The target is a bacterial AAA+ ATPase domain-containing protein.

Target sequence: MKNLNILITGSPGTGKTTLVRSLCHSLKDFNPAGFYTQEIREKGKRLGFELVSLDGPGMILAHTDLPGDFQVGRYGVDVSGFDRFLKRLRLDNTQTGLIVIDEIGKMECFSDNFAALVYTALDSPIPVLATVAAKGGGLITAVKKRPDVEVVELTLHNRNELAPELERRIRNFLS

Starting minibinder: MEEIDVEKMTISQLVAFLRAGKELTGKDVAARYYPPDRYSDNYLKDAIIEYDGKEITLQEFVNKILELEKQ

Modelled complex:
């Protein structure tokens, strides 16, 4: 195996971020680097999305009240802030054993720097664990079509079995 | 003048200040902060605001926006 690139798909609400975070925890000794997505909710209402770096810092990726030229649905997207967030990630640290990207989605795809980061990660020898939007063009479609990418669908039926299987595969690759 | 307590700021209030900052200055502003693993009060109070290529505290940013609104 030359590289290991696992992209997780699934309908909203199936637990893709939960799966990714669980794997980051169980694979902590391989120094995962990257980010995951959390919803911004106030009084039960979803108002946006924030990103959390695996080394701690977060940013507001999207919010109903954000201004700007970039929107997905009712959410304004802070592309320039996202670019600064990506710069701080330092995914090419020599100690990094796993790259984590949650999510390769419509909001993130406004950034050309993100597209470049994704291709660099997928081309690297470091294993990639990512989530990818079920629908979308451009980068979303392109990464799913790569011959060195495995797309895995998370369902309510396999969610308890998929985490230990993916952990085993990543550990075997890294050994 | 109204006192703004950054110790109790919500994300929506933060977004309102970020929006006001962009509208009043024409510059991009963003926040960097440390979300908790579980619910926690006050996690935004230590946010750093990235403004005009510089980093300032949330309190400094709020004070700056309130000052600009008086002009």
């Amino acid at each position: 195996m030359k590289n290991l690139n696992i992209l997780i798909t699934g309908s909203p609400g199936t637990g893709k971020t939960t799966l990714v975070r669980s794997l980051c925890h169980s694979l902590k000794d391989f120094n995962p680097a990257g980010f995951y997505t959390q919803e911004i909710r106030e009084k039960g209402k979803r108002l946006g999305f924030e990103l959390v770096s695996l080394d701690g810092p977060g940013m507001i990726l999207a919010h109903t009240d954000l201004p700007g030229d970039f929107q997905v649905g009712r959410y304004g997207v802070d592309v320039s802030g996202f670019d600064r967030f990506l710069k701080r990630l330092r995914l090419d640290n020599t100690q990094t054993g796993l790259i984590v990207i949650d999510e390769i989605g419509k909001m993130e795809c406004f950034s050309d720097n993100f597209a470049a980061l994704v291709y660099t990660a997928l081309d690297s020898p470091i294993p990639v664990l990512a989530t990818v939007a079920a629908k979308g063009g451009g980068l979303i479609t392109a990464v799913k079509k790569r011959p060195d990418v495995e797309v895995v669908e998370l369902t309510l039926h396999n969610r308890n079995e998929l985490a230990p299987e993916l952990e085993r595969r990543i550990r075997n690759f890294l050994s | 003048m109204e006192e703004i307590d950054v110790e109790k700021m919500t994300i929506s209030q933060l977004v309102a200040f970020l929006r006001a900052g962009k509208e009043l200055t024409g510059k991009d502003v963003a926040a960097r902060y440390y979300p908790p693993d579980r619910y926690s009060d006050n996690y935004l109070k230590d946010a750093i605001i990235e403004y005009d290529g510089k980093e300032i505290t949330l309190q400094e940013f709020v004070n700056k926006i309130l000052e600009l609104e008086k002009q």

Nothing here is measured in a lab: the structures and the outcomes all come from computational prediction.

After A47V, the binder is predicted to gain affinity over the starting design. Binder position 47 sits in a loop and makes no lasting target contact as either Ala or Val. Elsewhere, binder Lys22 settles against target Pro67 and a few other contacts drop away, which doesn't explain the gain. This design becomes the reference.

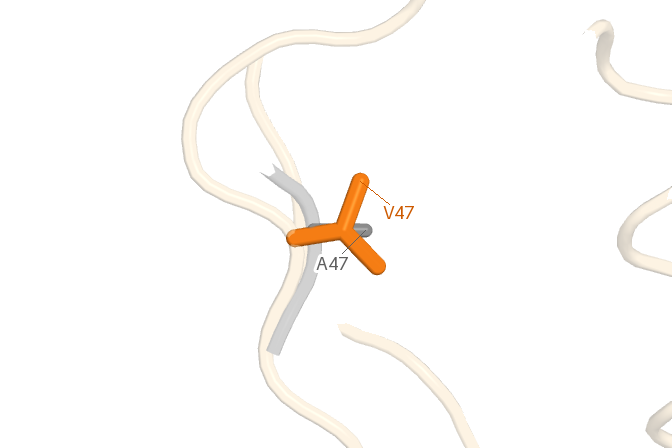
A47V, with no target residue close enough to draw; close-ups show old side chains in gray, new ones in orange and target residues in blue. The close-ups each come from a single predicted structure, whose polar contacts are dashed; only those that persist from model to model count as bonds in the text.

V15I/D28S/R32L would, on this prediction, make binding much weaker. In the binder's first helix, Ile15 touches more of the target than Val did. However, loop residue Ser28 trades a salt bridge to target Arg84 for a hydrogen bond, while Leu32, in the first strand, removes a positive charge near target Arg88. The binder also shifts position, and no single change can be blamed. The reference stands.

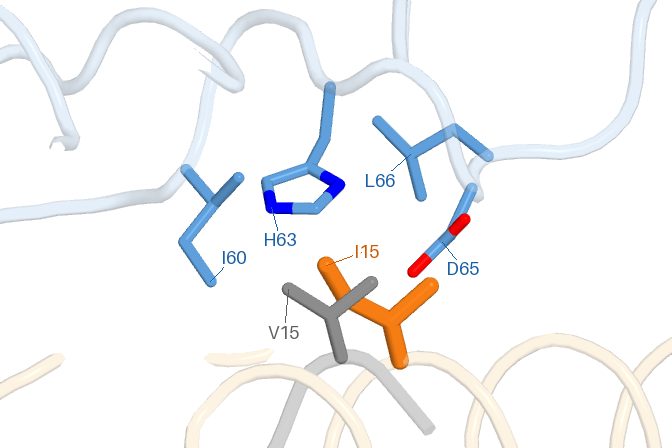
V15I with target Ile60, His63, Asp65 and Leu66.

For Y33L, computed binding is far weaker. Tyr33, in the binder's first strand, hydrogen-bonds to target Glu50 and the Met59 backbone and lies against Met59 and Ile60. Leu keeps the backbone pairing with target Gly58 but loses the other hydrogen bonds and the Ile60 contact. The site seems to need a broad ring with a polar tip, so Tyr stays.

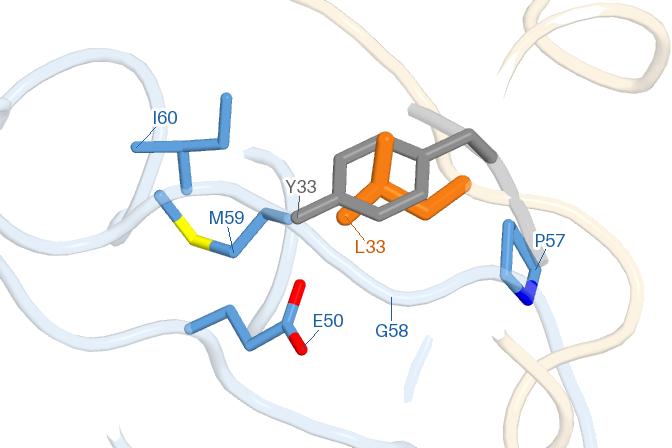
Y33L with target Glu50, Gly58, Met59 and Ile60.

Predicted affinity for the R19D variant drops sharply. Arg19, in the binder's first helix, rests on target Pro67 and hydrogen-bonds to the Asp65 backbone. With Asp, the model cannot place the binder reliably. A short acid probably lacks the reach for either contact, and it brings negative charge toward an acidic residue. Arg is kept.

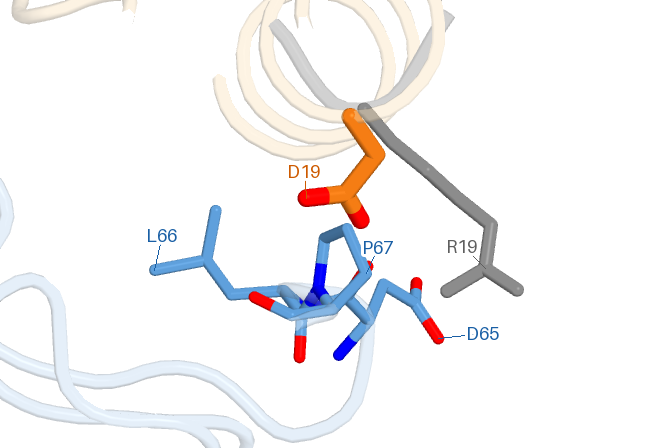
R19D, laid onto the earlier design's pose, with target Asp65, Leu66 and Pro67.

I11Y probably binds more tightly than the reference, according to the model. Ile11, in the binder's first helix, touches only target Ile40. Tyr keeps that contact and also reaches target Glu50, packing against it and forming a hydrogen bond. A ring tipped with a hydroxyl appears well suited to a hydrophobic spot bordered by an acid. This is the new reference.

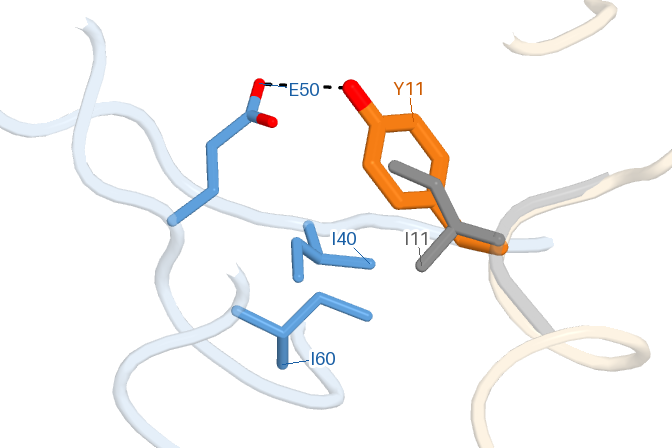
I11Y with target Ile40, Glu50 and Ile60.

With V15I/D28V/Y33I, expect a large loss of affinity. No dependable binding arrangement emerges. Val28 cannot reproduce Asp's bonds to target Ser80 and Arg84, Ile33 lacks the Tyr ring and hydroxyl, and Ile15 adds bulk near target His63. The result fits that of Y33L, though the three changes can't be separated. None is kept.

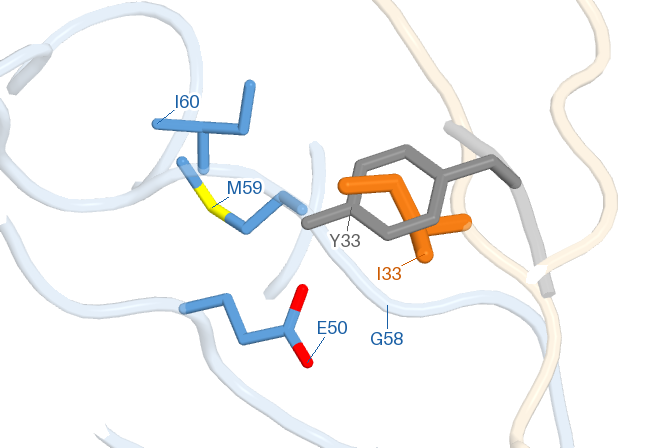
Y33I with target Glu50, Gly58, Met59 and Ile60.

K22R makes essentially no difference to predicted binding. In the binder's first helix, Lys22 leans on target Pro67, whereas Arg forms a salt bridge with target Asp78. One contact replaces another, and the two may be worth about the same. The reference keeps Lys.

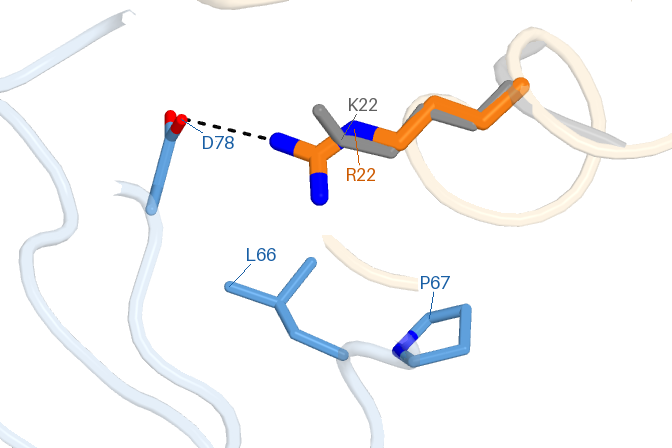
K22R with target Leu66, Pro67 and Asp78.

Y11W/R19L/D28T gives much weaker computed binding, with no trustworthy placement on the target. Trp11 is bulkier and lacks the hydroxyl for target Glu50, Leu19 shortens the side chain resting on target Pro67, and Thr28 removes the charge paired with target Arg84. Any of these could contribute, and the reference is unchanged.

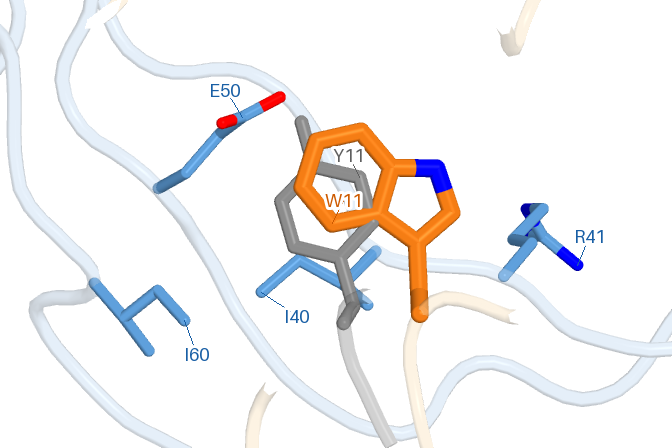
Y11W with target Ile40, Arg41, Glu50 and Ile60.

Predicted affinity goes up for K22R/A30F/E69R. Ala30, in the binder's first strand, only grazes the target, while Phe lies against Ser80, Gly81 and Arg84 on a target helix. Glycine's missing side chain plausibly leaves room for the ring. Arg22 again pairs with target Asp78, and position 69, in the binder's second helix, stays off the interface. Binder Asp28 loses both its salt bridge to Arg84 and its unfavorable closeness to Asp78.

Since K22R alone was neutral, Phe30 is a tempting explanation, but no design isolates it. All three changes enter the reference.

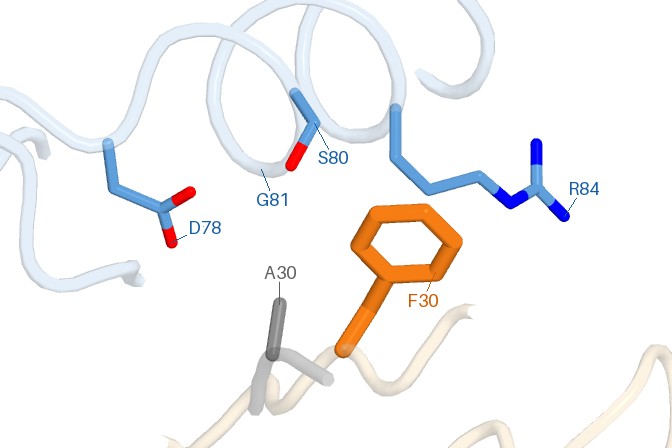
A30F with target Asp78, Ser80, Gly81 and Arg84.

The model marks Y11L as probably far looser than the reference. Binder Tyr11 now touches target Ile40, Glu50 and Ile60, with hydrogen bonds to Glu50 and, through its backbone, Glu42. Leu keeps only the contacts with the two isoleucines. Hydrophobic packing alone looks insufficient here, so Tyr remains.

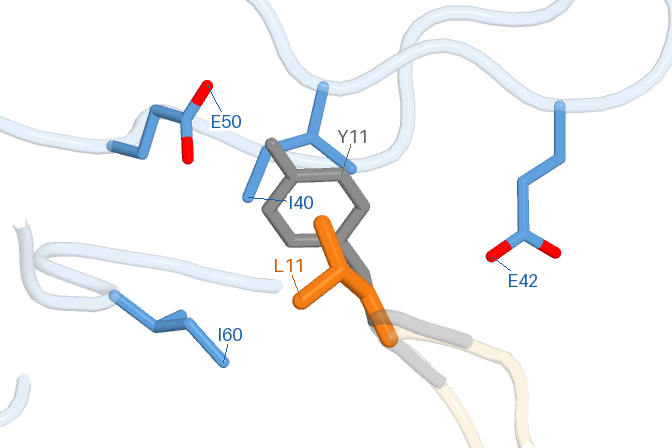
Y11L with target Ile40, Glu42, Glu50 and Ile60.

After R19Y/R22M/R32K, the binder is predicted to lose a great deal of affinity, and its position becomes uncertain. Tyr19 replaces the flexible donor to the target's Asp65 backbone, Met22 cannot form the salt bridge with target Asp78, and Lys32 keeps a positive charge by target Arg88. The loss is consistent with Arg19 mattering, without proving it. The reference holds.

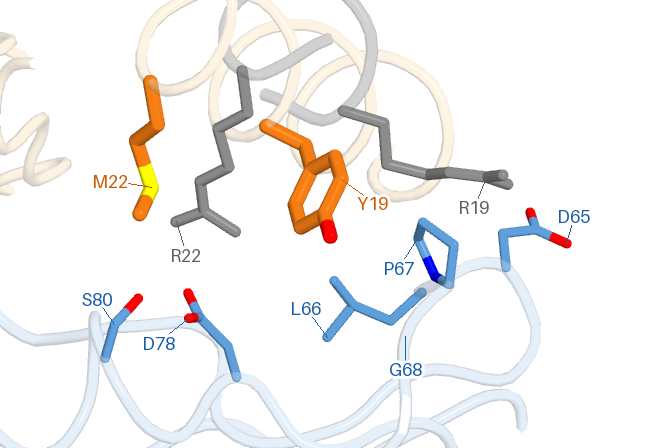
R19Y and R22M with target Asp65, Pro67 and Asp78.

Y11D would weaken binding greatly in this model. Binder Asp11 retains target Ile40 and the backbone bond to Glu42, but no longer contacts Glu50 or Ile60. It is probably too short, and its charge is a poor match for the two target glutamates. The change is dropped.

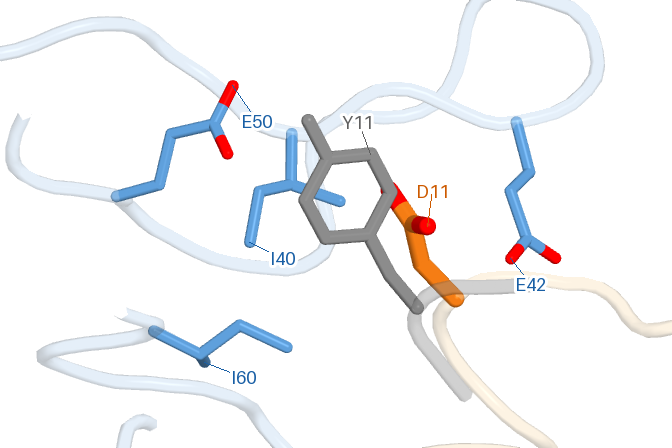
Y11D with target Ile40, Glu42, Glu50 and Ile60.

Computed binding for R32Q/P35N/E50S is much weaker. Binder Gln32 swaps a like-charge approach to target Arg88 for a hydrogen bond, which looks helpful. But Asn35 gives up the loop proline's packing on target Glu50 and Val52. In the binder's second strand, Ser50 loses the salt bridges that Glu made to target Arg84 and Arg88. Those losses may outweigh any benefit, and the reference stays.

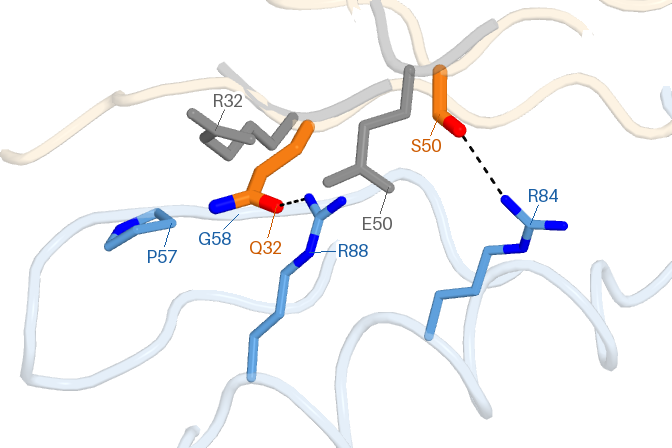
R32Q and E50S with target Pro57, Arg84 and Arg88.

Predicted affinity falls steeply with Y11I/Y39H/I48K. Binder Ile11 again touches only target Ile40. Positions 39, in a binder loop, and 48, in its second strand, make no persistent target contact before or after. Losing Tyr11 is the likeliest cause given the earlier single changes, though the other two could disturb the fold. None is carried forward.

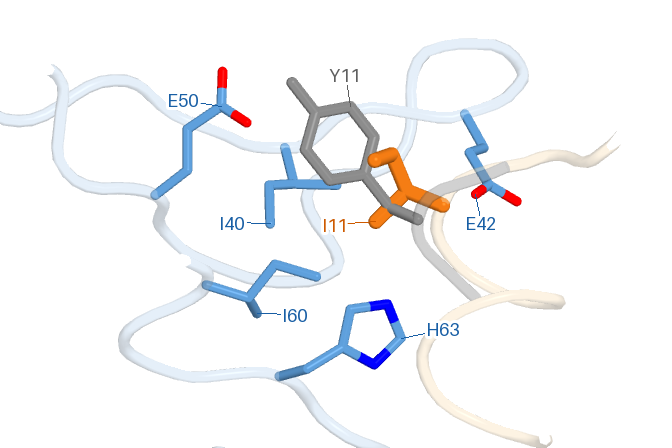
Y11I with target Ile40, Glu42, Glu50 and Ile60.

V15Q comes out of the prediction as probably far looser than the reference. Binder Val15 nestles among target Ile60, His63, Asp65 and Leu66, and with Gln the model finds no convincing complex. A longer, polar side chain probably fits poorly in this snug, partly hydrophobic site. Val stays.

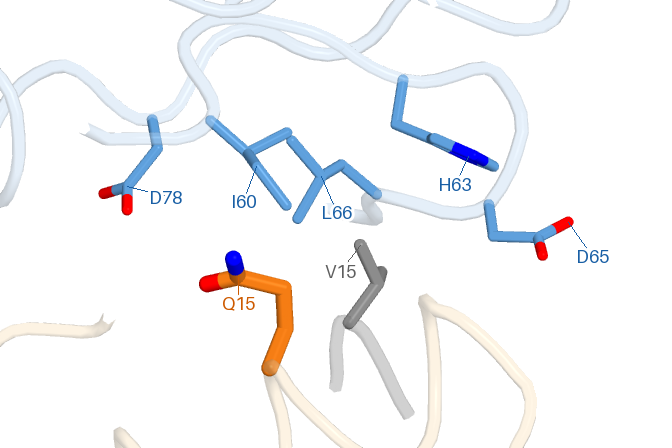
V15Q with target Ile60, His63, Asp65 and Leu66.

With Y11L/S12N/P35E, a large drop in affinity is expected, and the binder has no reliable placement. Leu11 was already costly alone. Asn12 alters the small helix residue that hydrogen-bonds to target Glu42 and His63, and Glu35 puts an acid where Pro met target Glu50. Their separate effects are unknown, and the reference is retained.

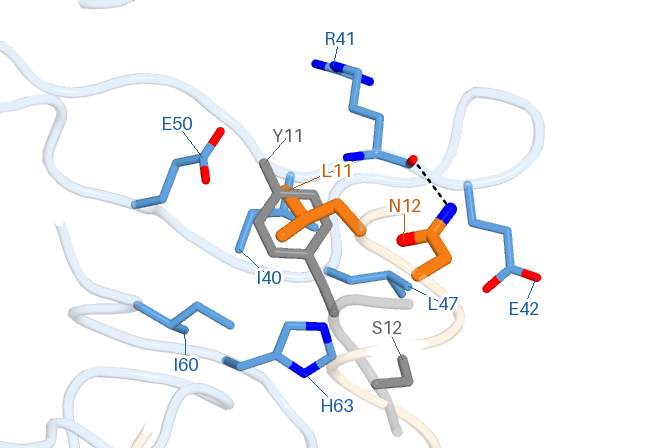
Y11L and S12N with target Ile40, Glu42, Glu50 and His63.

The best design overall carries I11Y/K22R/A30F/A47V/E69R. It has a confidently modelled interface and is predicted to bind far better than the start.

Final sequence: MEEIDVEKMTYSQLVAFLRAGRELTGKDVFARYYPPDRYSDNYLKDVIIEYDGKEITLQEFVNKILELRKQ

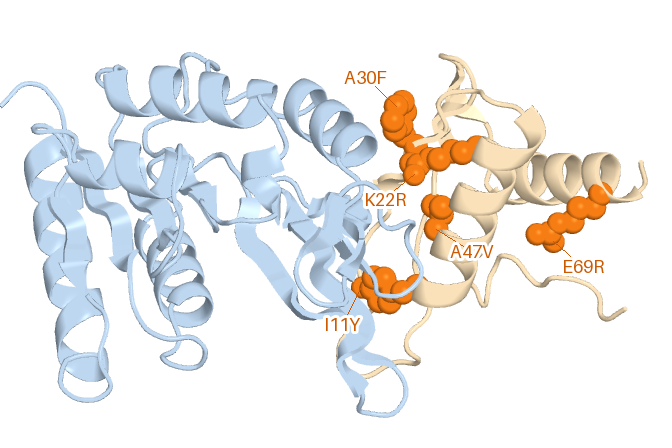
The final complex, with the target in pale blue, the binder in pale orange and side chains that differ from the start as orange spheres.

The predictions favor tyrosines at binder positions 11 and 33, each packing on hydrophobic target residues while hydrogen-bonding to target Glu50. They also favor a compact, nonpolar Val15 by target Ile60 and Leu66, and a long Arg19 reaching target Asp65 and Pro67. Single changes support all four choices.

With less certainty, they favor binder Phe30 over target Gly81, Ser12 by target Glu42 and His63, Pro35 against target Val52, and an acid at binder position 50 facing target Arg84 and Arg88. Lys and Arg do about equally well at binder position 22, and Val47 helps for no visible reason.

The things to avoid are aliphatic replacements for either tyrosine, acids at binder positions 11 or 19, and a long polar residue at 15. An added salt bridge or a relieved charge clash does not by itself guarantee better predicted binding.